The target was the N-terminal domain-containing protein of a type I restriction enzyme R protein from Caldimicrobium sp., and the binder was a 90-residue minibinder. All structures and effects described here were computed, with each predicted complex judged at its binding interface; none was measured.

Target sequence: MEYCPRKVDKTPLDKEVAKNLKELFLAKGYPEHSLKTFAPFTFIFNDTTFNLILPLIVELKERCILLCHYKSSVRGLLSFEREALALARVFSSPPPRYALLTNLQMFTLIDVRSGKYEIGGVEKIPDYNPNILLAEPFDDAFFDPNVEKRLLYLYLSGG

Starting binder, the first template: MSDDELVDLILDLYEADRNSNNRFIVNIFFYLFDRGKLKIFFELAKRNPSVFDDFDSELSKNSDFQDFFKSNGYFSFESFEKILKKYGII

Structure prediction before any mutation:
Amino acid sequence: MEYCPRKVDKTPLDKEVAKNLKELFLAKGYPEHSLKTFAPFTFIFNDTTFNLILPLIVELKERCILLCHYKSSVRGLLSFEREALALARVFSSPPPRYALLTNLQMFTLIDVRSGKYEIGGVEKIPDYNPNILLAEPFDDAFFDPNVEKRLLYLYLSGG
Amino acid sequence: MSDDELVDLILDLYEADRNSNNRFIVNIFFYLFDRGKLKIFFELAKRNPSVFDDFDSELSKNSDFQDFFKSNGYFSFESFEKILKKYGII
């Protein structure tokens, strides 16, 4: 038995990742104007500033509905699930309905309200259905925003 | 952040998050495993051995986890401590 930590991915967001994700969402019927690539997000906590660039978010009626988080890991995404959830919960108010965690081979769709998730292939990208995607927004009554900020800090600081 | 501060933060978050689904400690284990920081997880488990209570079949099916421990699906503080000592991590 060998102790063999995985290599940490420090690669900057690749234009090809955002392009591939955009094409996948277009194929699912999303209007091009709803798809924002290279979405910036600044998170400040404990006097530390984190500047993130998300490969893609879905905006409908001025609300972020879905947030994509990319990791280049080839060995799975389990260690990034809670990070992606915390990110989505902190990203906007109201929070997006979904977070999509992906390495472009595997796709984990996370229900941001409940924290429940499903893992699969490209079929996990929800089909465009504005009646479902725009369903009544939720607020932070379903989670503690301070806990989510501290969790995001834990993950972004690298411990 | 110092190792002691990290341990304190994770334990505080474990208490805050555990009532929702108990997956936090599983996600943190693999986060630390991926980064070569299993000594931190050992310090967590020393202070609160019950953190191992939050396992499910998904954790036991992870190939990195199975290869690392070479167990019959059994995971405990005692087996973890033995493995870390064998590899000189503690």

The first mutant carried a single swap, F to M at position 68 of the binder. F68 sat on helix 5 and had no steady contact with the target. Looking at F68M, the predicted binding verdict was neutral, and the template kept its phenylalanine. M68 also found no steady partner. Nearby, binder D34 lost its salt bridge with target R6, while binder N27 gained a hydrogen bond to the backbone of target E81. Exchanging one nonpolar side chain for another where neither touched the target would be expected to change little.

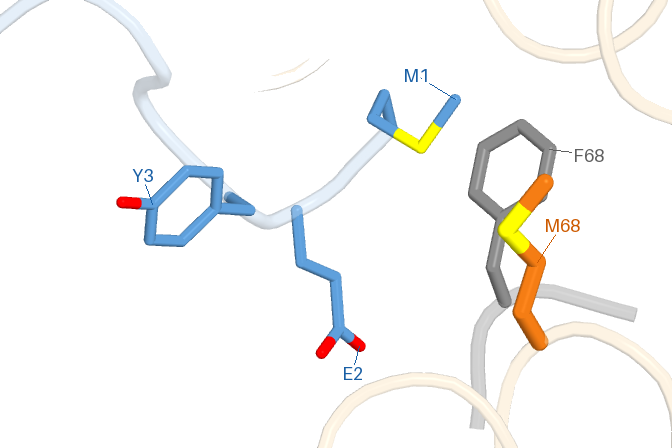
Close-up of the F68M swap, with the old side chain in gray, the new one in orange and target residues M1, E2 and Y3 in blue. Here and below, any dashes link polar atoms that lie close in one sampled model; some don't hold up in repeat predictions, and the text doesn't count them.

The next mutant changed F to W at position 24, on helix 2 of the binder. In the template, F24 made only marginal contact with target R82 and L151. The F24W form of the binder was predicted to grip the target less tightly, so F24 stayed. W24 lay more firmly against R82, and N27 added hydrogen bonds to the backbone of E81 and R82. The contacts therefore do not explain the loss; the larger ring may simply have been harder to accommodate.

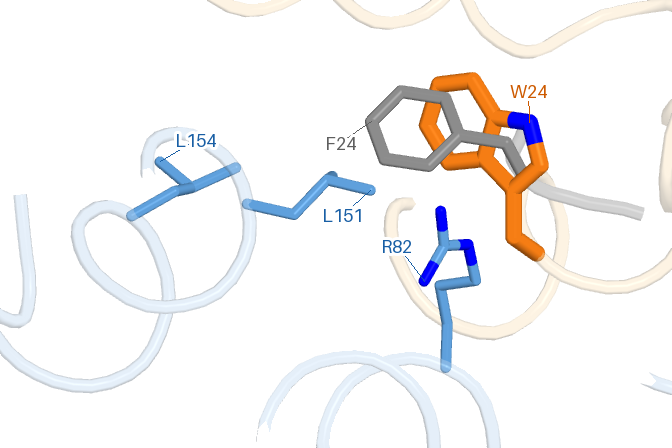
Close-up of the F24W swap, with target residues R82, L151 and L154.

Position 68 was then changed from F to Y, again starting from a phenylalanine that had no steady contact with the target. F68Y in the binder was expected to raise affinity for the target, and it was carried into the template. Y68 formed a hydrogen bond with target R6 and lay against R75, G76 and L78, although binder I89 lost its contact with target Y3. Because this was a lone swap, the predicted gain belonged to it. The likely reason is the hydroxyl, which gave the ring a polar group to offer an arginine.

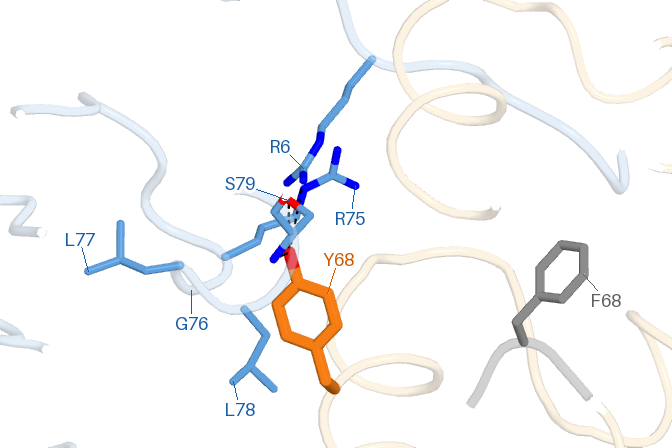
Close-up of the F68Y swap, with the old binder laid onto the new pose and target residues R6, R75, G76, L77, L78 and S79.

Three swaps came together in the next mutant: L to I at position 6, F to L at position 33 and Y to F at position 68. In the template, L6 touched target G159, F33 covered Y3, C4 and P5, and Y68 held the contacts it had just gained. The triple variant's predicted binding to the target underperformed the running best by a wide margin, and none of the three was kept. I6 still met G159, but neither L33 nor F68 had a steady target contact, and the whole binder shifted in its pose. Losing an aromatic ring at 33 and a hydroxyl at 68 may both have contributed; the mutant could not separate them.

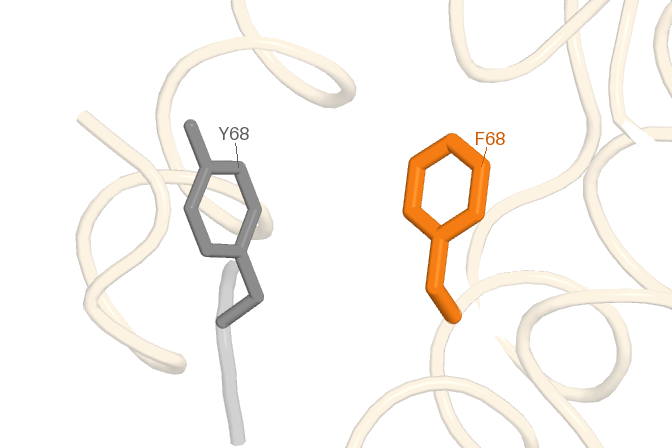
Close-up of the Y68F swap, with the old binder laid onto the new pose and no target residue near enough to be drawn.

Another triple mutant combined I to P at position 10, Y to M at position 31 and D to I at position 64. I10 had rested on target L154. Y31 had touched L154 and Y155, with its side chain hydrogen bonded to the backbone of L154 and G159. D64 had only grazed L78. Against the target, this form was predicted to perform far worse than the running best, and the template was unchanged. The model no longer placed the binder with confidence, so individual new contacts could not be read. Proline is a poor fit within a helix, and I10 lay in helix 1, which offers one plausible cause among the three swaps.

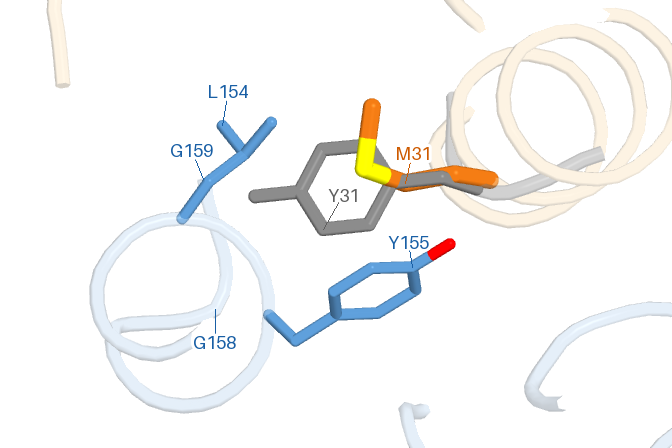
Close-up of the Y31M swap, with target residues L154, Y155, G158 and G159.

The following mutant held three conservative-looking swaps: D to E at position 17, Y to K at position 31 and R to K at position 35. D17 had formed a salt bridge with target R82 while lying near the like-charged E148. Y31 had the contacts just described, and R35 had touched G158 and hydrogen bonded to the backbone of Y155. Per the model, binding after the three swaps moved sharply downward relative to the running best, and all were dropped. E17 kept the salt bridge and K35 still met G158, but K31 retained only Y155. The pose also shifted, and binder R23 lost its contacts with target Y117. Replacing an aromatic ring with a flexible charged chain at 31 may have weakened this patch, though the effect was not isolated.

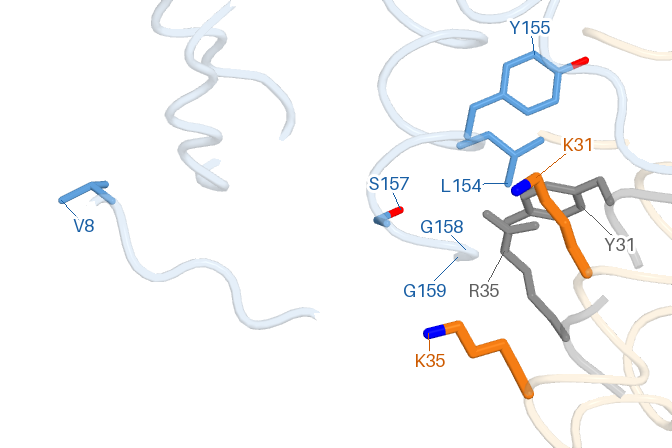
Close-up of the Y31K and R35K swaps, with target residues V8, L154, Y155, S157, G158 and G159.

L to M at position 6 was next paired with S to Q at position 71. L6 had touched target G159, and S71 had made only slight contact with R75. Looking at L6M with S71Q, the predicted binding verdict was unfavorable, and both positions reverted. M6 moved its contact to L154, while Q71 found no steady partner. Binder Y68 lost target G76 and L78, so the patch around position 68 was thinner. Which swap caused this was not clear.

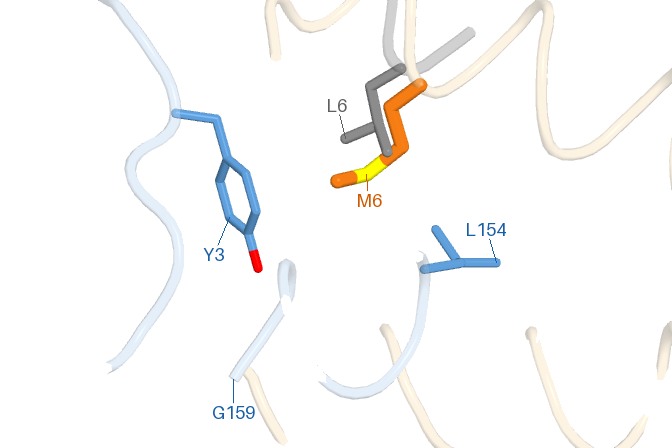
Close-up of the L6M swap, with target residues Y3, L154 and G159.

A lone swap followed, A to I at position 16 on helix 1, where the small alanine had rested on target V147. The A16I form of the binder was predicted to grip the target less tightly, and A16 was retained. I16 still touched V147, but binder L9 lost its contact with target R150. The added bulk probably crowded a place that had suited a small side chain.

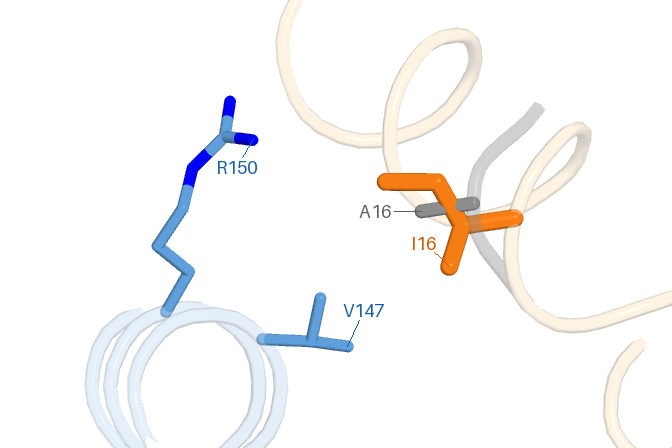
Close-up of the A16I swap, with target residues V147 and R150.

The same position was tested again in a triple mutant: L to D at position 13, A to L at position 16 and R to T at position 35. L13 had covered target R150 and L151, A16 had touched V147, and R35 had bonded to the backbone of Y155 and lain against G158. These swaps together in the binder were expected to lower affinity for the target substantially, and the template stood. The placement became too uncertain for new contacts to be assigned. Putting a charge at 13, where leucine had met L151, is a likely contributor, but three changes were made at once.

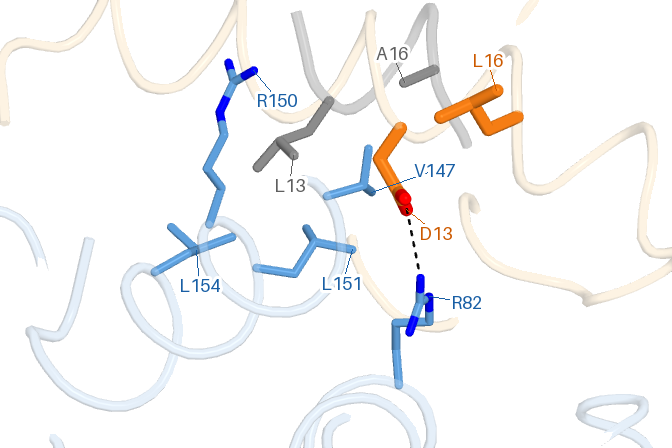
Close-up of the L13D and A16L swaps, with target residues R82, V147, R150, L151 and L154.

Two charged residues were altered in the next mutant, D to V at position 12 and R to H at position 23. D12 had formed a salt bridge with target R150. R23 had paired with E81 and both hydrogen bonded to and lain against Y117. The double variant's predicted binding to the target fell far below the running best, and both original residues stayed. V12 only brushed R150, and H23 kept contact with Y117 alone. Two salt bridges had disappeared together, which probably accounts for much of the loss, without showing which mattered more.

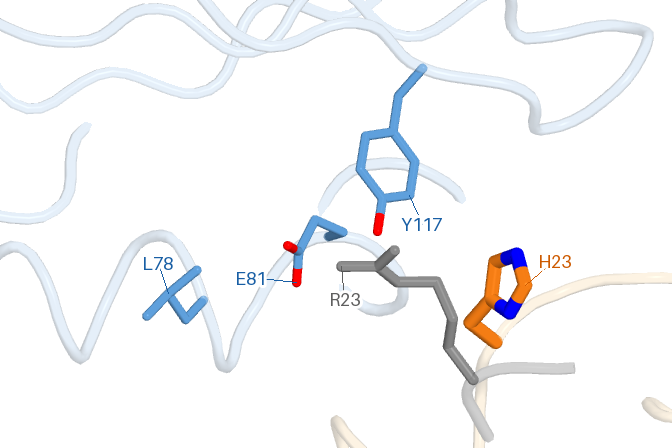
Close-up of the R23H swap, with target residues L78, E81 and Y117.

Position 31 changed again in a triple mutant: Y to W at position 31, F to A at position 65 and S to Q at position 71. Y31 had contacted L154 and Y155 and bonded to the backbone of L154 and G159. F65 had no steady target contact, and S71 had only skimmed R75. Against the target, this form was predicted to perform better than the running best, and all three swaps entered the template. W31 gave up the hydrogen bonds but covered L154, Y155 and G158. A65 only grazed L78, and Q71 had no steady contact. The wide aromatic surface at 31 is the likeliest source of the gain, though the swaps were never separated.

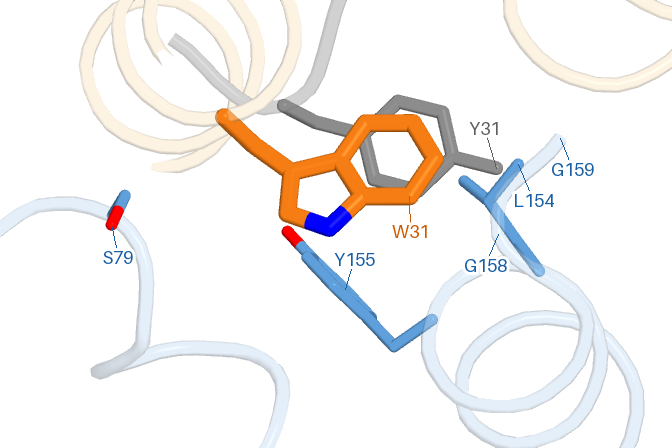
Close-up of the Y31W swap, with target residues S79, L154, Y155, G158 and G159.

Two aromatic residues were then replaced together, F to V at position 24 and Y to F at position 68. F24 had rested on target R82 and L151, and Y68 on R75. Per the model, binding after these swaps moved strongly downward relative to the running best, and neither was kept. V24 touched only R82, and F68 barely reached M1. Binder R23 also lost its hydrogen bond to Y117. The smaller side chain at 24 and the missing hydroxyl at 68 were both plausible causes.

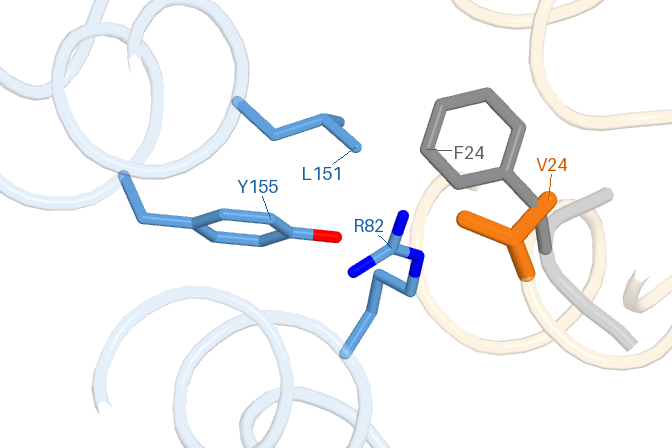
Close-up of the F24V swap, with target residues R82, L151 and Y155.

The next mutant had one swap, I to A at position 28 on helix 2, where isoleucine had lain against target Y155. Looking at I28A, the predicted binding verdict was unfavorable, so I28 remained. A28 had no steady target contact, and binder K37 lost a hydrogen bond to the backbone of G159. The short side chain probably gave up nonpolar contact with the tyrosine.

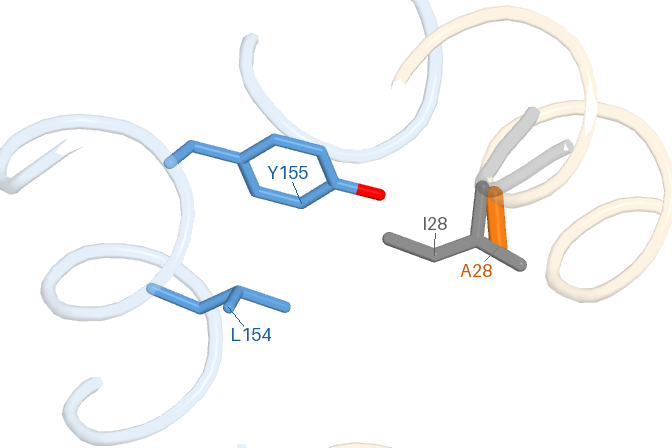
Close-up of the I28A swap, with target residues L154 and Y155.

L to W at position 9 was combined with W to Q at position 31. L9 had touched target L154, and W31 had covered L154, Y155 and G158. The double-swap form of the binder was predicted to grip the target far less tightly, and the template was left alone. W9 reached F45, R150, Y153 and L154, yet Q31 touched only F80 and Y155. The extra contacts at 9 did not rescue the mutant. Loss of the aromatic surface at 31 is a reasonable explanation, though not an isolated one.

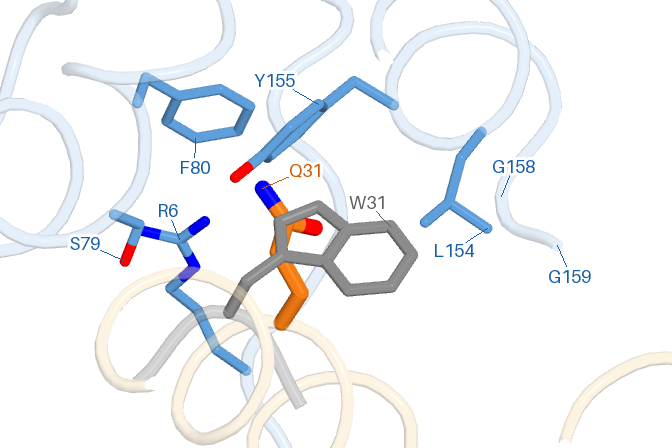
Close-up of the W31Q swap, with target residues R6, S79, F80, L154, Y155, G158 and G159.

R to L at position 35 was paired with L to V at position 44. R35 had touched target G158 and hydrogen bonded to its backbone, while L44 had no steady contact. R35L with L44V in the binder was expected to raise affinity for the target, and both swaps joined the template. L35 rested on V8 and G159, V44 remained without a steady contact, and binder F24 gained L154. Binder M1 and L6 both lost G159. Nonpolar contact between L35 and V8 may have helped, but the pair was not tested apart.

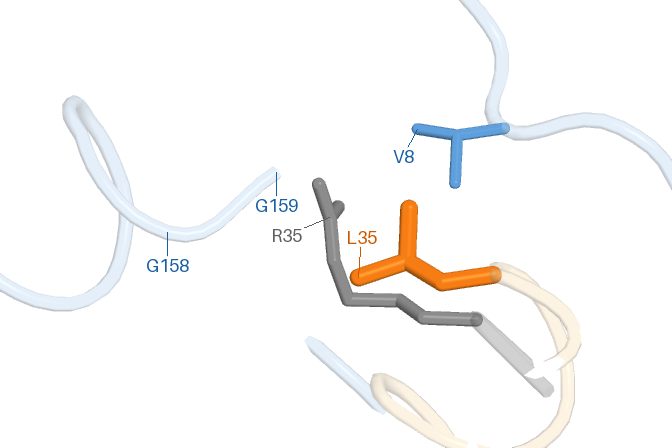
Close-up of the R35L swap, with target residues V8, G158 and G159.

A single swap of E to F at position 58 followed, on helix 4, at a residue with no steady target contact. The E58F variant's predicted binding to the target underperformed the running best, and E58 was kept. F58 made no steady contact either. Elsewhere, N27 lost its hydrogen bond to the backbone of E81, and W31 lost F80. Any effect was therefore indirect, and the contacts do not reveal its cause.

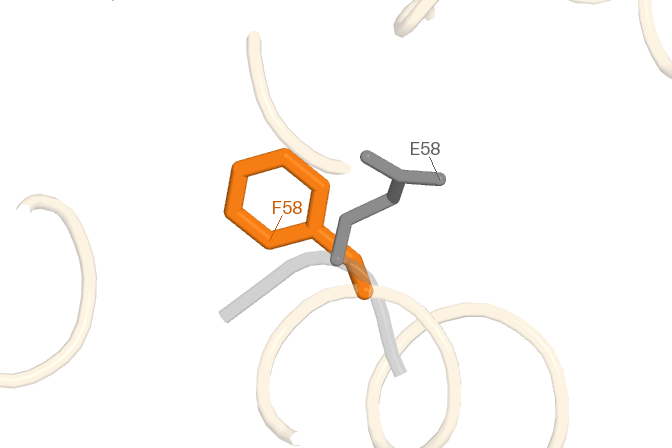
Close-up of the E58F swap, with no target residue near enough to be drawn.

F to A at position 30 removed a ring on helix 2 that had lain against target R75, L78 and S79. Against the target, the F30A form was predicted to perform on a par with the running best, and the template kept F30. A30 still touched L78 and S79, and its backbone hydrogen bonded to S79. Those remaining contacts may have offset the loss of the ring.

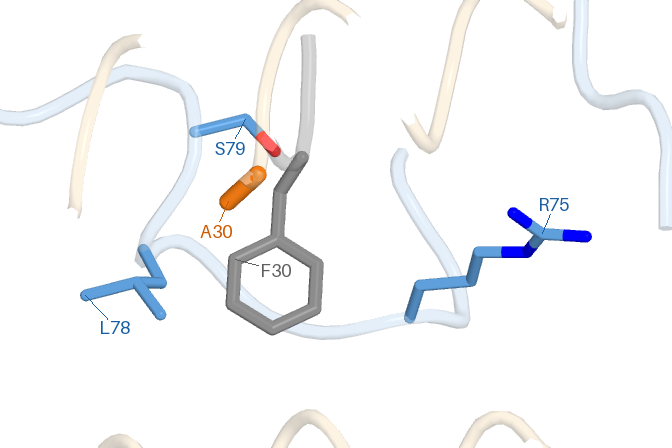
Close-up of the F30A swap, with target residues R75, L78 and S79.

Position 30 was revisited with F to L, alongside D to A at position 17 and G to P at position 73. D17 had held its salt bridge with R82, F30 had the contacts just described, and G73 had none that were steady. Per the model, binding after the three swaps moved downward relative to the running best, and the template was unchanged. A17 touched L151 but could not pair with R82; L30 kept L78 and S79, and P73 made no steady contact. The lost charge pairing is a plausible cause, but it was not tested alone.

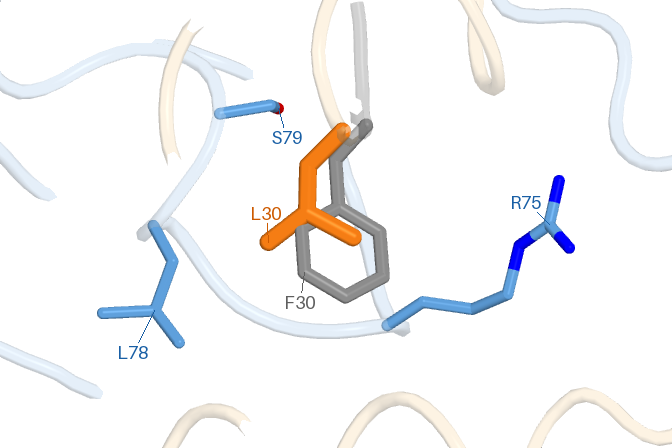
Close-up of the F30L swap, with target residues R75, L78 and S79.

The best design was therefore the template carrying F68Y, Y31W, F65A, S71Q, R35L and L44V. It was predicted to bind far better than the starting binder, with a confidently modelled interface.

Final binder: MSDDELVDLILDLYEADRNSNNRFIVNIFFWLFDLGKLKIFFEVAKRNPSVFDDFDSELSKNSDAQDYFKQNGYFSFESFEKILKKYGII

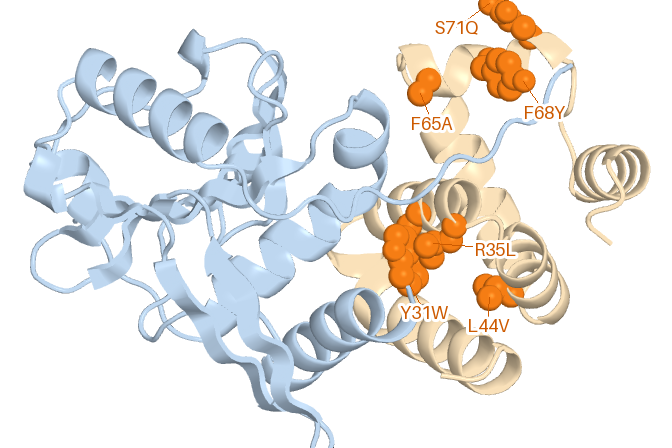
The whole final complex, with the target in pale blue, the binder in pale orange and the side chains that differ from the start as orange spheres.

For this target, the predictions favored a binder whose first two helices carry most of the interface. Position 31 appeared to want a broad aromatic side chain against L154, Y155 and G158: W was in a favorable mutant, while M, K and Q all appeared in poor ones, always with other swaps. I28 was better supported, since trimming it alone cost predicted affinity. Position 24 favored F, with W worse alone and V worse in company. Position 16 favored a small alanine beside V147. Position 30 was more tolerant, as A matched F.

Charge also seemed to matter. Acidic residues at 12 and 17 faced R150 and R82, and R23 faced E81 and Y117; mutants that broke these pairings fared worse, though never through a single swap. At 35, leucine near V8 and G159 was favored over arginine, with the doubt that L44V came with it. At 68, tyrosine improved on phenylalanine when tested alone, even though its direct contact was not steady in the final model. The predictions advised against extra bulk at 16, loss of nonpolar surface at 28, and the assumption that residues away from the interface, such as E58, can be changed freely.